Student: The target is a type II toxin-antitoxin system death-on-curing family toxin from Gammaproteobacteria.

Target sequence: MGNQDGLNDVFLIAAKYAMAIGTAHAFSDANKRTGLAVCLEYLSLNDFEIERDNEKLADAMVDLVLGELPEEWFADILYALWLEEQKTS

Starting nanobody, numbered sequentially: QVQLVESGGGLVQAGGSLRLSCAVSGRISSTLAIGWFRQAPGKEREFVATIDLLFDRLLYADSVKGRFTISRDTAKNMVFLQMNSLKIEDTALYYCAVALIRFNEPVVREENVKYWGQGTQVTVSS

A model of the two together, with the target as the first chain:
């Protein structure tokens, strides 16, 4: 579930951007990269920077667009990755 | 394409210990977890323990907490289940499994398992 109500909303909205753009049937396979980029940009605008060169995030994005990972779980992964980065900075 | 090969099962007295091993061949998505389920005679297969590949988070069924320890050796692509203080009710066929997990849930559901091993028998006698 992530964290507090406000933070839950931010990460869930970011996941919804990733899903909506990544699964748009009118776009090519590049939609996954674009969806993730928009997702991370939204998080950045809300002061949650996550490193883009994260193979775990790329794997999660593939699973999200394939329907194998639900949006709420993707949002929890985003939050967990952000938290992990705070521990090491 | 992913294969799971279990070993280490056997017969052991109550209070004893066993270590199960699972050799994993093939690449597994980092959104998945590897672990163990078991099936006792006449019962449904149930979750025992997992370790996820994103954060190495350990999950245990309540019935084994404090007695079982899951670990992995990433270099050897192996997962282990150390079973201590074994009880007669731990008697079961133990399966290595790879599953999609929901990070905020306390157990892994069988319906989310993508790959199963063939199982290794653990028998605990009094």
């Amino acid at each position: 579930m992530g964290n507090q109500d406000g933070l839950n909303d931010v990460f869930l909205i970011a996941a919804k951007y990733a899903m909506a753009i990544g699964t748009a049937h009118a776009f090519s396979d590049a939609n996954k990269r674009t969806g993730l980029a928009v997702c991370l940009e939204y998080l950045s605008l809300n002061d949650f920077e996550i490193e883009r060169d994260n193979e775990k995030l790329a794997d999660a994005m593939v699973d999200l667009v394939l329907g194998e990972l639900p949006e709420e779980w993707f949002a929890d992964i985003l939050y967990a990755l952000w938290l992990e980065e705070q521990k090491t900075s | 394409q992913v294969q799971l090969v279990e070993s280490g099962g056997g017969l052991v007295q109550a209070g004893g210990s066993l270590r199960l091993s699972c050799a994993v061949s093939g690449r597994i998505s980092s959104t998945l977890a590897i672990g163990w389920f078991r099936q006792a005679p006449g019962k449904e297969r149930e979750f025992v323990a997992t370790i996820d590949l994103l954060f190495d988070r350990l999950l245990y069924a309540d019935s084994v907490k404090g007695r079982f320890t899951i670990s992995r050796d990433t270099a050897k692509n192996m997962v282990f289940l150390q079973m201590n203080s074994l009880k007669i009710e731990d008697t079961a066929l133990y399966y290595c499994a790879v599953a999609l997990i929901r990070f905020n849930e306390p157990v892994v559901r069988e319906e989310n398992v993508k790959y199963w091993g063939q199982g290794t028998q653990v028998t605990v006698s009094s």

Tutor: All structures and binding outcomes here are computed, not measured.

Student: Is the threonine 31 to valine variant worse at binding than the starting nanobody?

Tutor: Yes, it's predicted to be worse. Thr31 in CDR1 rests against target Ala60 and hydrogen-bonds to Asp63. Valine is similar in size but lacks the hydroxyl, which may be why the variant finds no reliable pose.

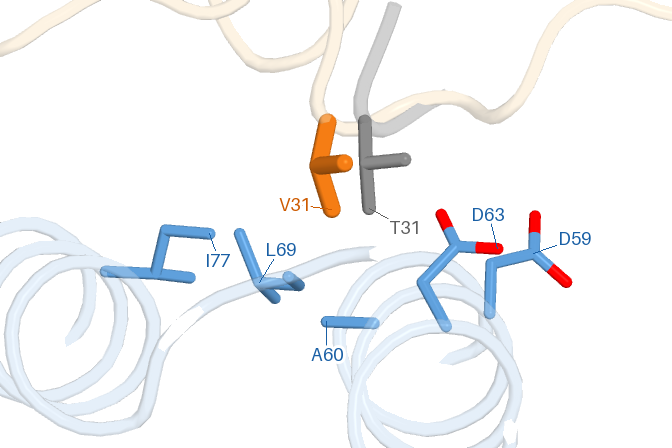
Threonine 31 to valine near target Ala60 and Asp63, with the old side chain gray, the new orange and target residues blue. In every panel, a dashed line is a polar contact in that particular model; only those that persist from model to model count as bonds in the text.

Student: Tell me if serine 29 to histidine, glutamate 105 to tryptophan and lysine 114 to asparagine together compromise binding.

Tutor: Yes, predicted binding suffers badly. Ser29 hydrogen-bonds to target Asp63 and Lys114 forms a salt bridge with target Glu68, while Glu105 has no steady partner. The variant can't be placed confidently. Disrupting those polar contacts may be responsible, but no single substitution can be blamed.

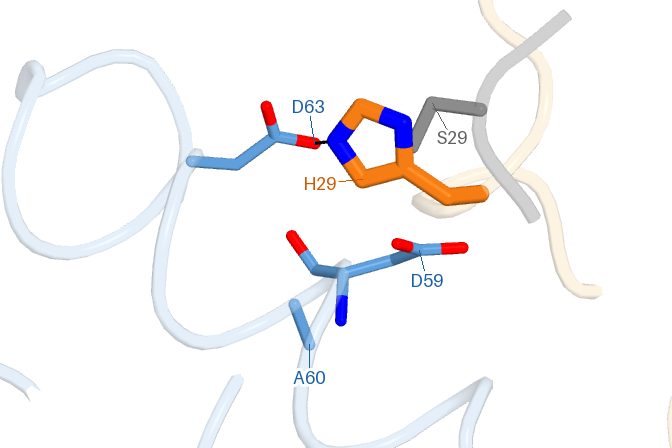
Serine 29 to histidine near target Asp59, Ala60 and Asp63.

Student: Good or bad for binding: isoleucine 101 to threonine?

Tutor: Neither, as modelled. Both side chains at this CDR3 position only graze target Trp73, so there seems little to lose.

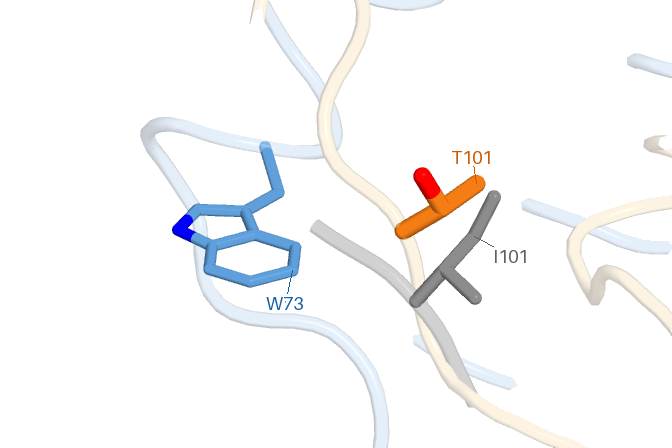
Isoleucine 101 to threonine near target Trp73.

Student: Is the lysine 114 to arginine variant worse than the working design?

Tutor: No, they're predicted to be comparable. Arginine keeps the positive charge, but the salt bridge to target Glu68 fades to a marginal contact, suggesting that bridge is dispensable.

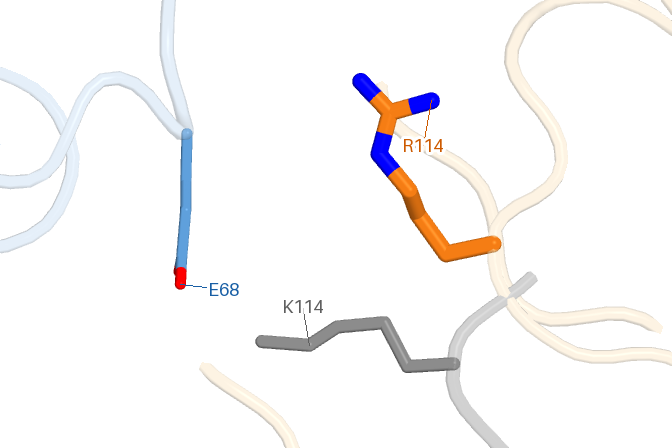
Lysine 114 to arginine near target Glu68.

Student: Tell me if leucine 54 to tryptophan, phenylalanine 55 to leucine and isoleucine 101 to asparagine compromise binding.

Tutor: Yes, computed binding is compromised, and no convincing pose emerges. In the working design's CDR2, Leu54 lies against target Lys56 and Ile77, and Phe55 against target Ala80 and Leu81. Tryptophan might crowd its site, but the three effects can't be separated.

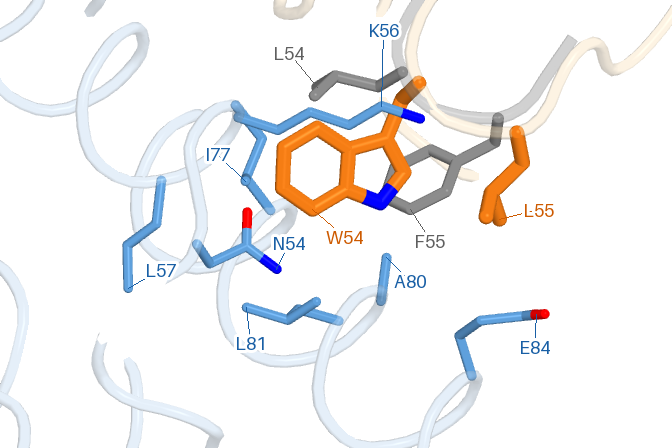
Leucine 54 to tryptophan and phenylalanine 55 to leucine near target Lys56, Ile77, Ala80 and Leu81.

Student: Good or bad: serine 29 to tyrosine, arginine 102 to methionine and phenylalanine 103 to leucine?

Tutor: Very bad, by prediction. In CDR3, Arg102 pairs with target Glu72 and leans on Trp73, while Phe103 covers target Ile77. Methionine can't form a salt bridge, and tyrosine may not fit where serine meets target Asp63. Without a dependable pose, these remain guesses.

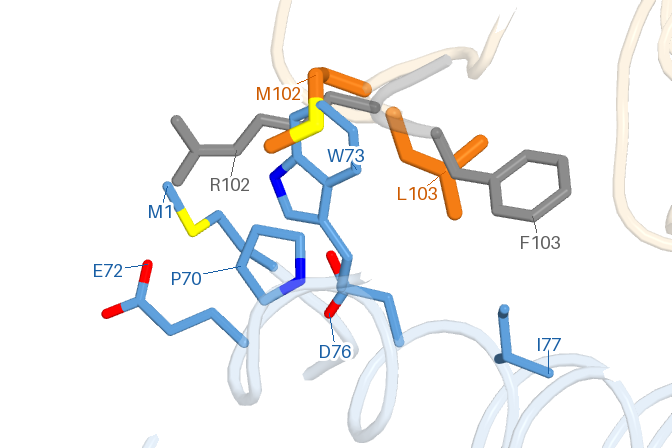
Arginine 102 to methionine and phenylalanine 103 to leucine, laid onto the earlier pose near target Glu72, Trp73 and Ile77.

Student: Is the variant with phenylalanine 103 to tyrosine, asparagine 104 to glutamate and proline 106 to aspartate worse?

Tutor: No, the predictions are comparable, so the starting sequence remains the working design. Tyr103 extends its packing from target Ile77 to Asp76 and Ala80, but Glu104 brings a negative charge close to that same aspartate. The effects may cancel. Position 106 has no steady contact either way.

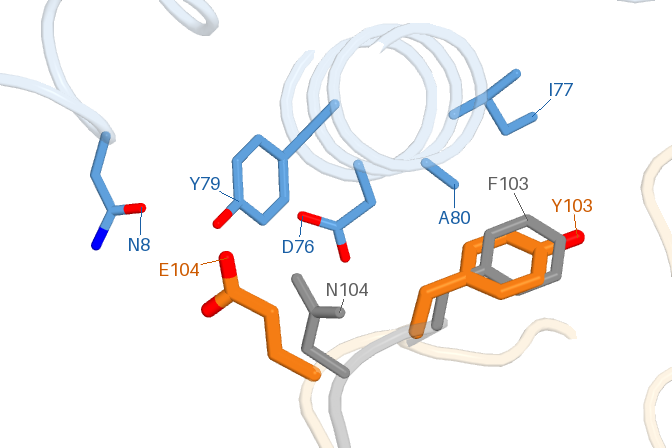
Phenylalanine 103 to tyrosine and asparagine 104 to glutamate near target Asp76, Ile77 and Ala80, with the old binder laid onto the new pose.

Student: Tell me if phenylalanine 55 to leucine alone compromises binding.

Tutor: It doesn't; it strengthens predicted binding and joins the working design. Leucine keeps contact with target Ala80 and trades Leu81 for Glu84. Binder Leu54 now reaches target Leu81, and binder Ser30 gains packing on target Lys56 and a backbone hydrogen bond to Asp59. The smaller side chain may let both loops settle closer.

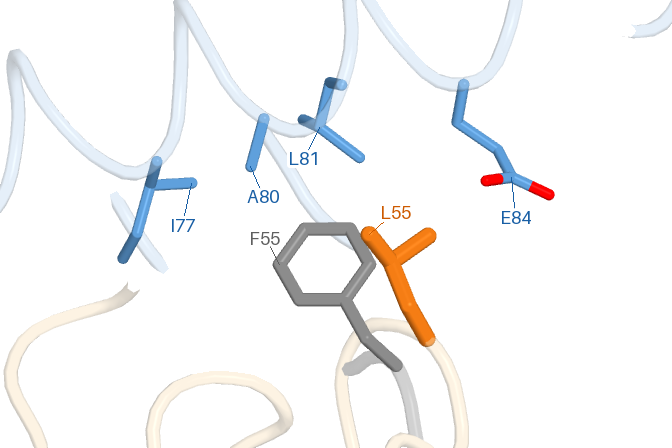
Phenylalanine 55 to leucine near target Ala80, Leu81 and Glu84.

Student: Good or bad for binding: leucine 53 to glutamate?

Tutor: Bad, with a large predicted loss and no trustworthy pose. Leu53 in CDR2 only brushes target Lys56, so its contacts don't explain this.

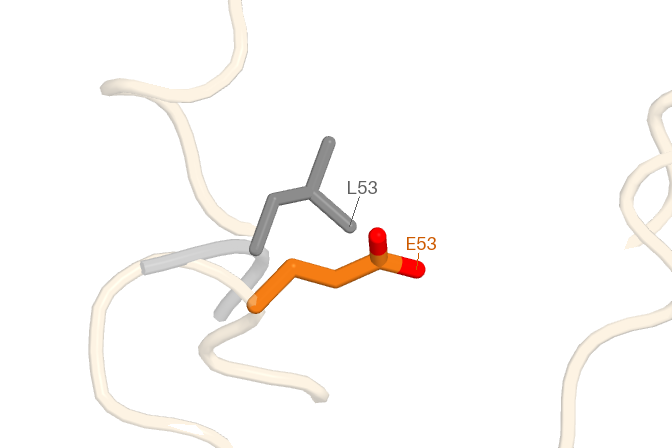
Leucine 53 to glutamate, with no target residue close enough to draw.

Student: Is the variant with threonine 31 to tryptophan, leucine 54 to proline and lysine 114 to histidine worse?

Tutor: Yes, far worse in the prediction, and its placement is uncertain. Tryptophan removes the hydroxyl that bonds to target Asp63, and proline could distort the binder backbone where it bonds to target Lys56. Lys114 hardly reaches target Glu68 in this working design. The individual effects are unresolved.

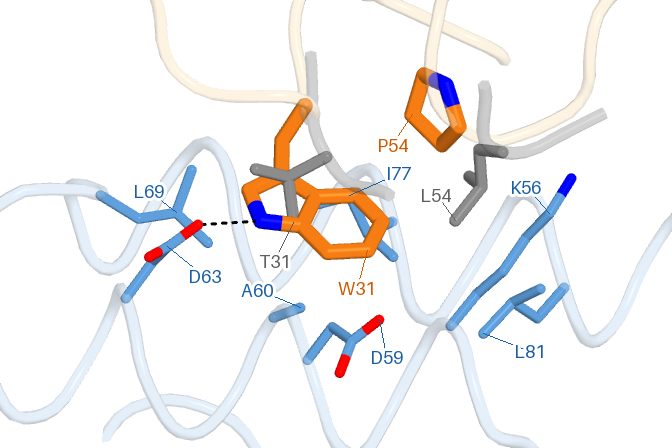
Threonine 31 to tryptophan and leucine 54 to proline near target Lys56, Asp63 and Ile77.

Student: Tell me if leucine 32 to tyrosine compromises binding.

Tutor: It doesn't; modelled binding improves, and the substitution is kept. Leu32 in CDR1 has no steady target contact, whereas the longer tyrosine hydrogen-bonds to target Glu68, a plausible source of the gain. Binder Leu100 also picks up contact with target Leu69.

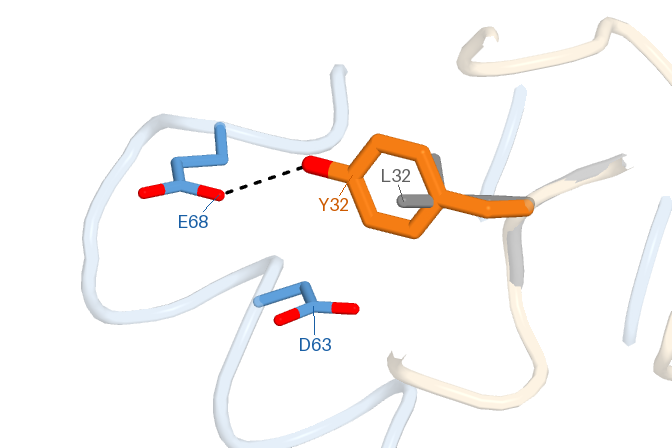
Leucine 32 to tyrosine near target Asp63 and Glu68.

Student: Good or bad: asparagine 104 to serine?

Tutor: Neither, by prediction, so it isn't kept. Serine turns a glancing contact with target Asp76 into a hydrogen bond. Such bonds compete with water, which may limit the benefit.

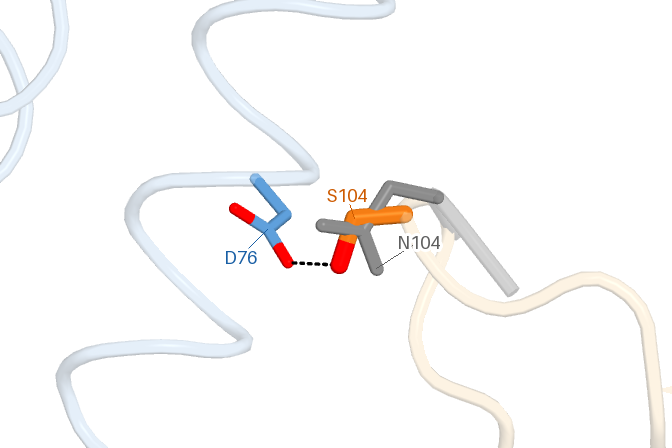
Asparagine 104 to serine near target Asp76.

Student: Is the alanine 33 to glycine variant worse than the working design?

Tutor: No, computed binding is comparable, and alanine stays. Neither residue at this CDR1 position steadily touches the target. A salt bridge appears between binder Arg27 and target Glu55, without evident benefit.

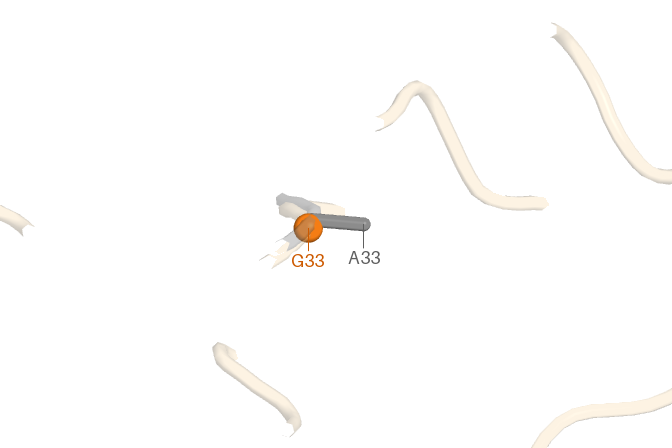
Alanine 33 to glycine, with no target residue near enough to show.

Student: Tell me if valine 107 to tyrosine compromises binding.

Tutor: No, predicted binding is intact but no better, so valine stays. This CDR3 position has no lasting target contact in either form, although binder Arg102 regains its salt bridge with target Glu72.

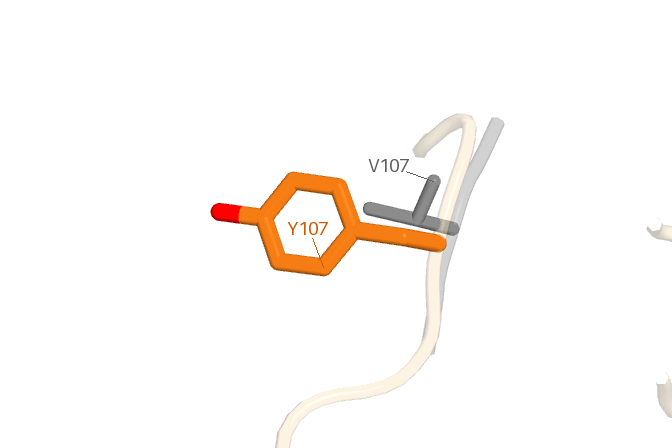
Valine 107 to tyrosine, with no target residue within drawing range.

Student: Good or bad: leucine 55 to phenylalanine, phenylalanine 103 to tyrosine and asparagine 104 to glutamate?

Tutor: Bad, by a wide predicted margin. The new rings add contacts with target Leu81 and Ile77, but Glu104 sits beside the like-charged target Asp76. The binder also loses Tyr32's hydrogen bond and some packing by Ser30 and Leu54. Those contacts accompany the earlier gains, so their loss may outweigh the additions.

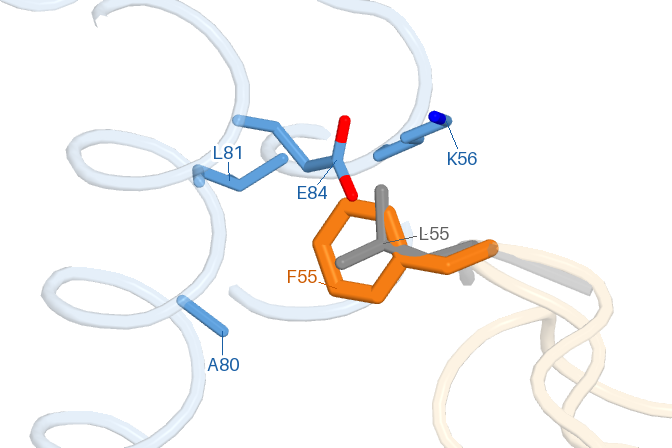
Leucine 55 to phenylalanine near target Ala80, Leu81 and Glu84.

Student: Is the serine 29 to glycine variant worse at binding?

Tutor: Yes, it's expected to be worse. The hydrogen bond to target Asp63 disappears, and neighbouring binder Ser30 loses its hydrogen bonds and packing with target Asp59. Glycine's flexibility may loosen this stretch of CDR1.

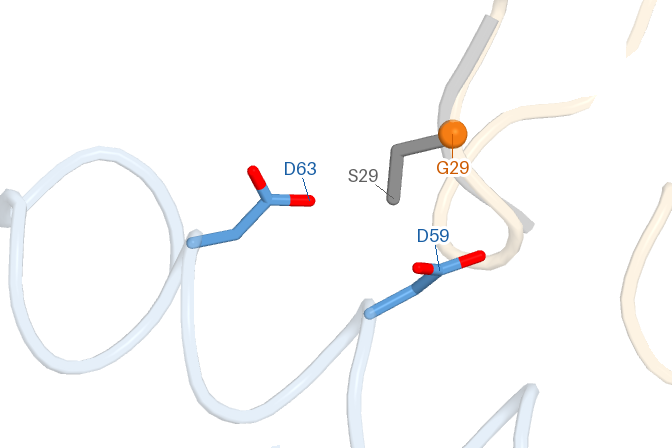
Serine 29 to glycine near target Asp59 and Asp63.

Student: Tell me if leucine 55 to glutamate compromises binding.

Tutor: Yes, severely in the prediction, leaving no reliable pose. Leucine sits against target Ala80 and Glu84. A carboxylate there would probably suit the nonpolar alanine poorly and repel the glutamate.

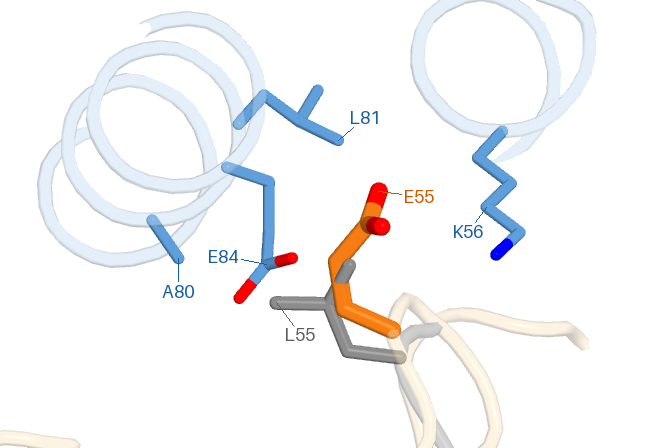
Leucine 55 to glutamate near target Ala80 and Glu84.

Student: Good or bad: phenylalanine 103 to valine, asparagine 104 to serine and proline 106 to aspartate?

Tutor: Good, as modelled, and all three enter the working design. Position 103 shifts from target Ala80 to Asp76 and Ile77, and Ser104 hydrogen-bonds to target Asp76. Asp106 has no steady partner, and binder Leu55 loses touch with target Ala80. Serine alone is neutral, so the gain seems to need at least one of the other substitutions.

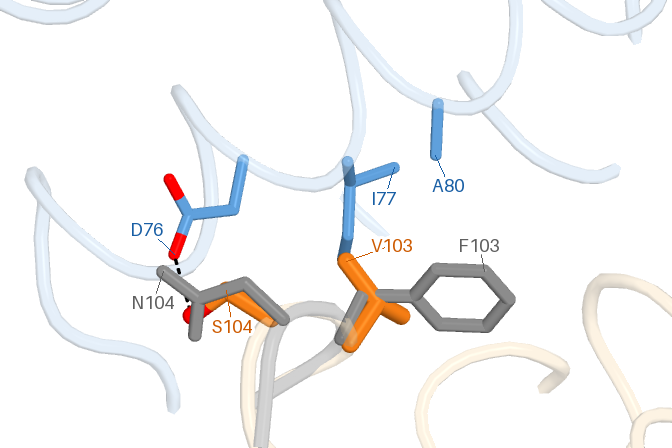
Phenylalanine 103 to valine and asparagine 104 to serine near target Asp76, Ile77 and Ala80.

Student: Is the variant with tyrosine 32 to asparagine, valine 103 to phenylalanine and serine 104 to asparagine worse?

Tutor: Yes, it's predicted to be far worse. Position 32 loses its hydrogen bond to target Glu68, and 104 its bond to target Asp76. Phe103 lies on target Ile77 and Ala80, and binder Ser30 gains a bond to the backbone of target Lys56, but these apparently don't compensate.

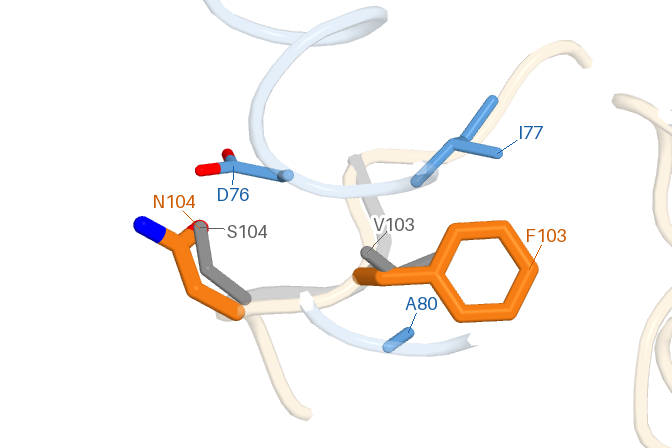
Valine 103 to phenylalanine and serine 104 to asparagine near target Asp76, Ile77 and Ala80.

Student: Which design is best overall?

Tutor: The one carrying leucine 32 to tyrosine, phenylalanine 55 to leucine, phenylalanine 103 to valine, asparagine 104 to serine and proline 106 to aspartate. Its predicted binding is far better than the starting nanobody's, with moderate confidence in the interface.

Final sequence: QVQLVESGGGLVQAGGSLRLSCAVSGRISSTYAIGWFRQAPGKEREFVATIDLLLDRLLYADSVKGRFTISRDTAKNMVFLQMNSLKIEDTALYYCAVALIRVSEDVVREENVKYWGQGTQVTVSS

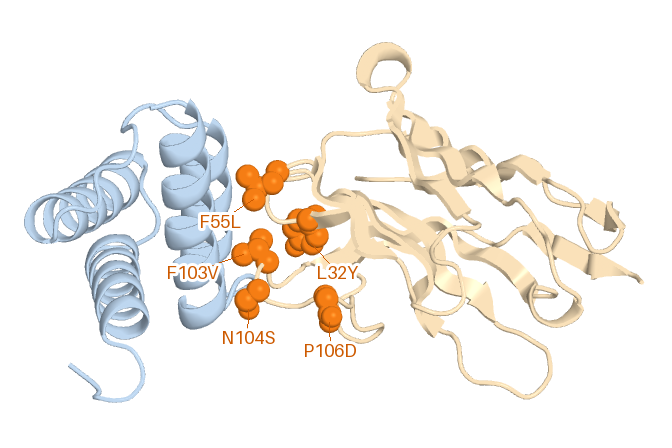
The final complex, with the target pale blue, the binder pale orange and side chains that differ from the start as orange spheres.

Student: What does this target want from a binder?

Tutor: The predictions favor hydrogen-bond donors and positive charges facing its acidic, largely helical surface. In CDR1, that means small hydroxyl side chains at 29, 30 and 31 for target Asp59 and Asp63, and tyrosine at 32 to reach target Glu68. Binder Arg27, Arg102 and Lys114 supply salt bridges, though the last seems less important.

For packing, they favor moderately sized aliphatic residues: Leu54 against target Lys56, Ile77 and Leu81, Leu55 against target Glu84, and Leu100 against target Leu69 and Trp73. Binder Val103 and Ser104 meet target Asp76, with a benefit seen only as a group with Asp106.

They argue against glutamate at binder positions 53 or 55, a return to phenylalanine at 55, and removing the hydroxyl at 29 or 31.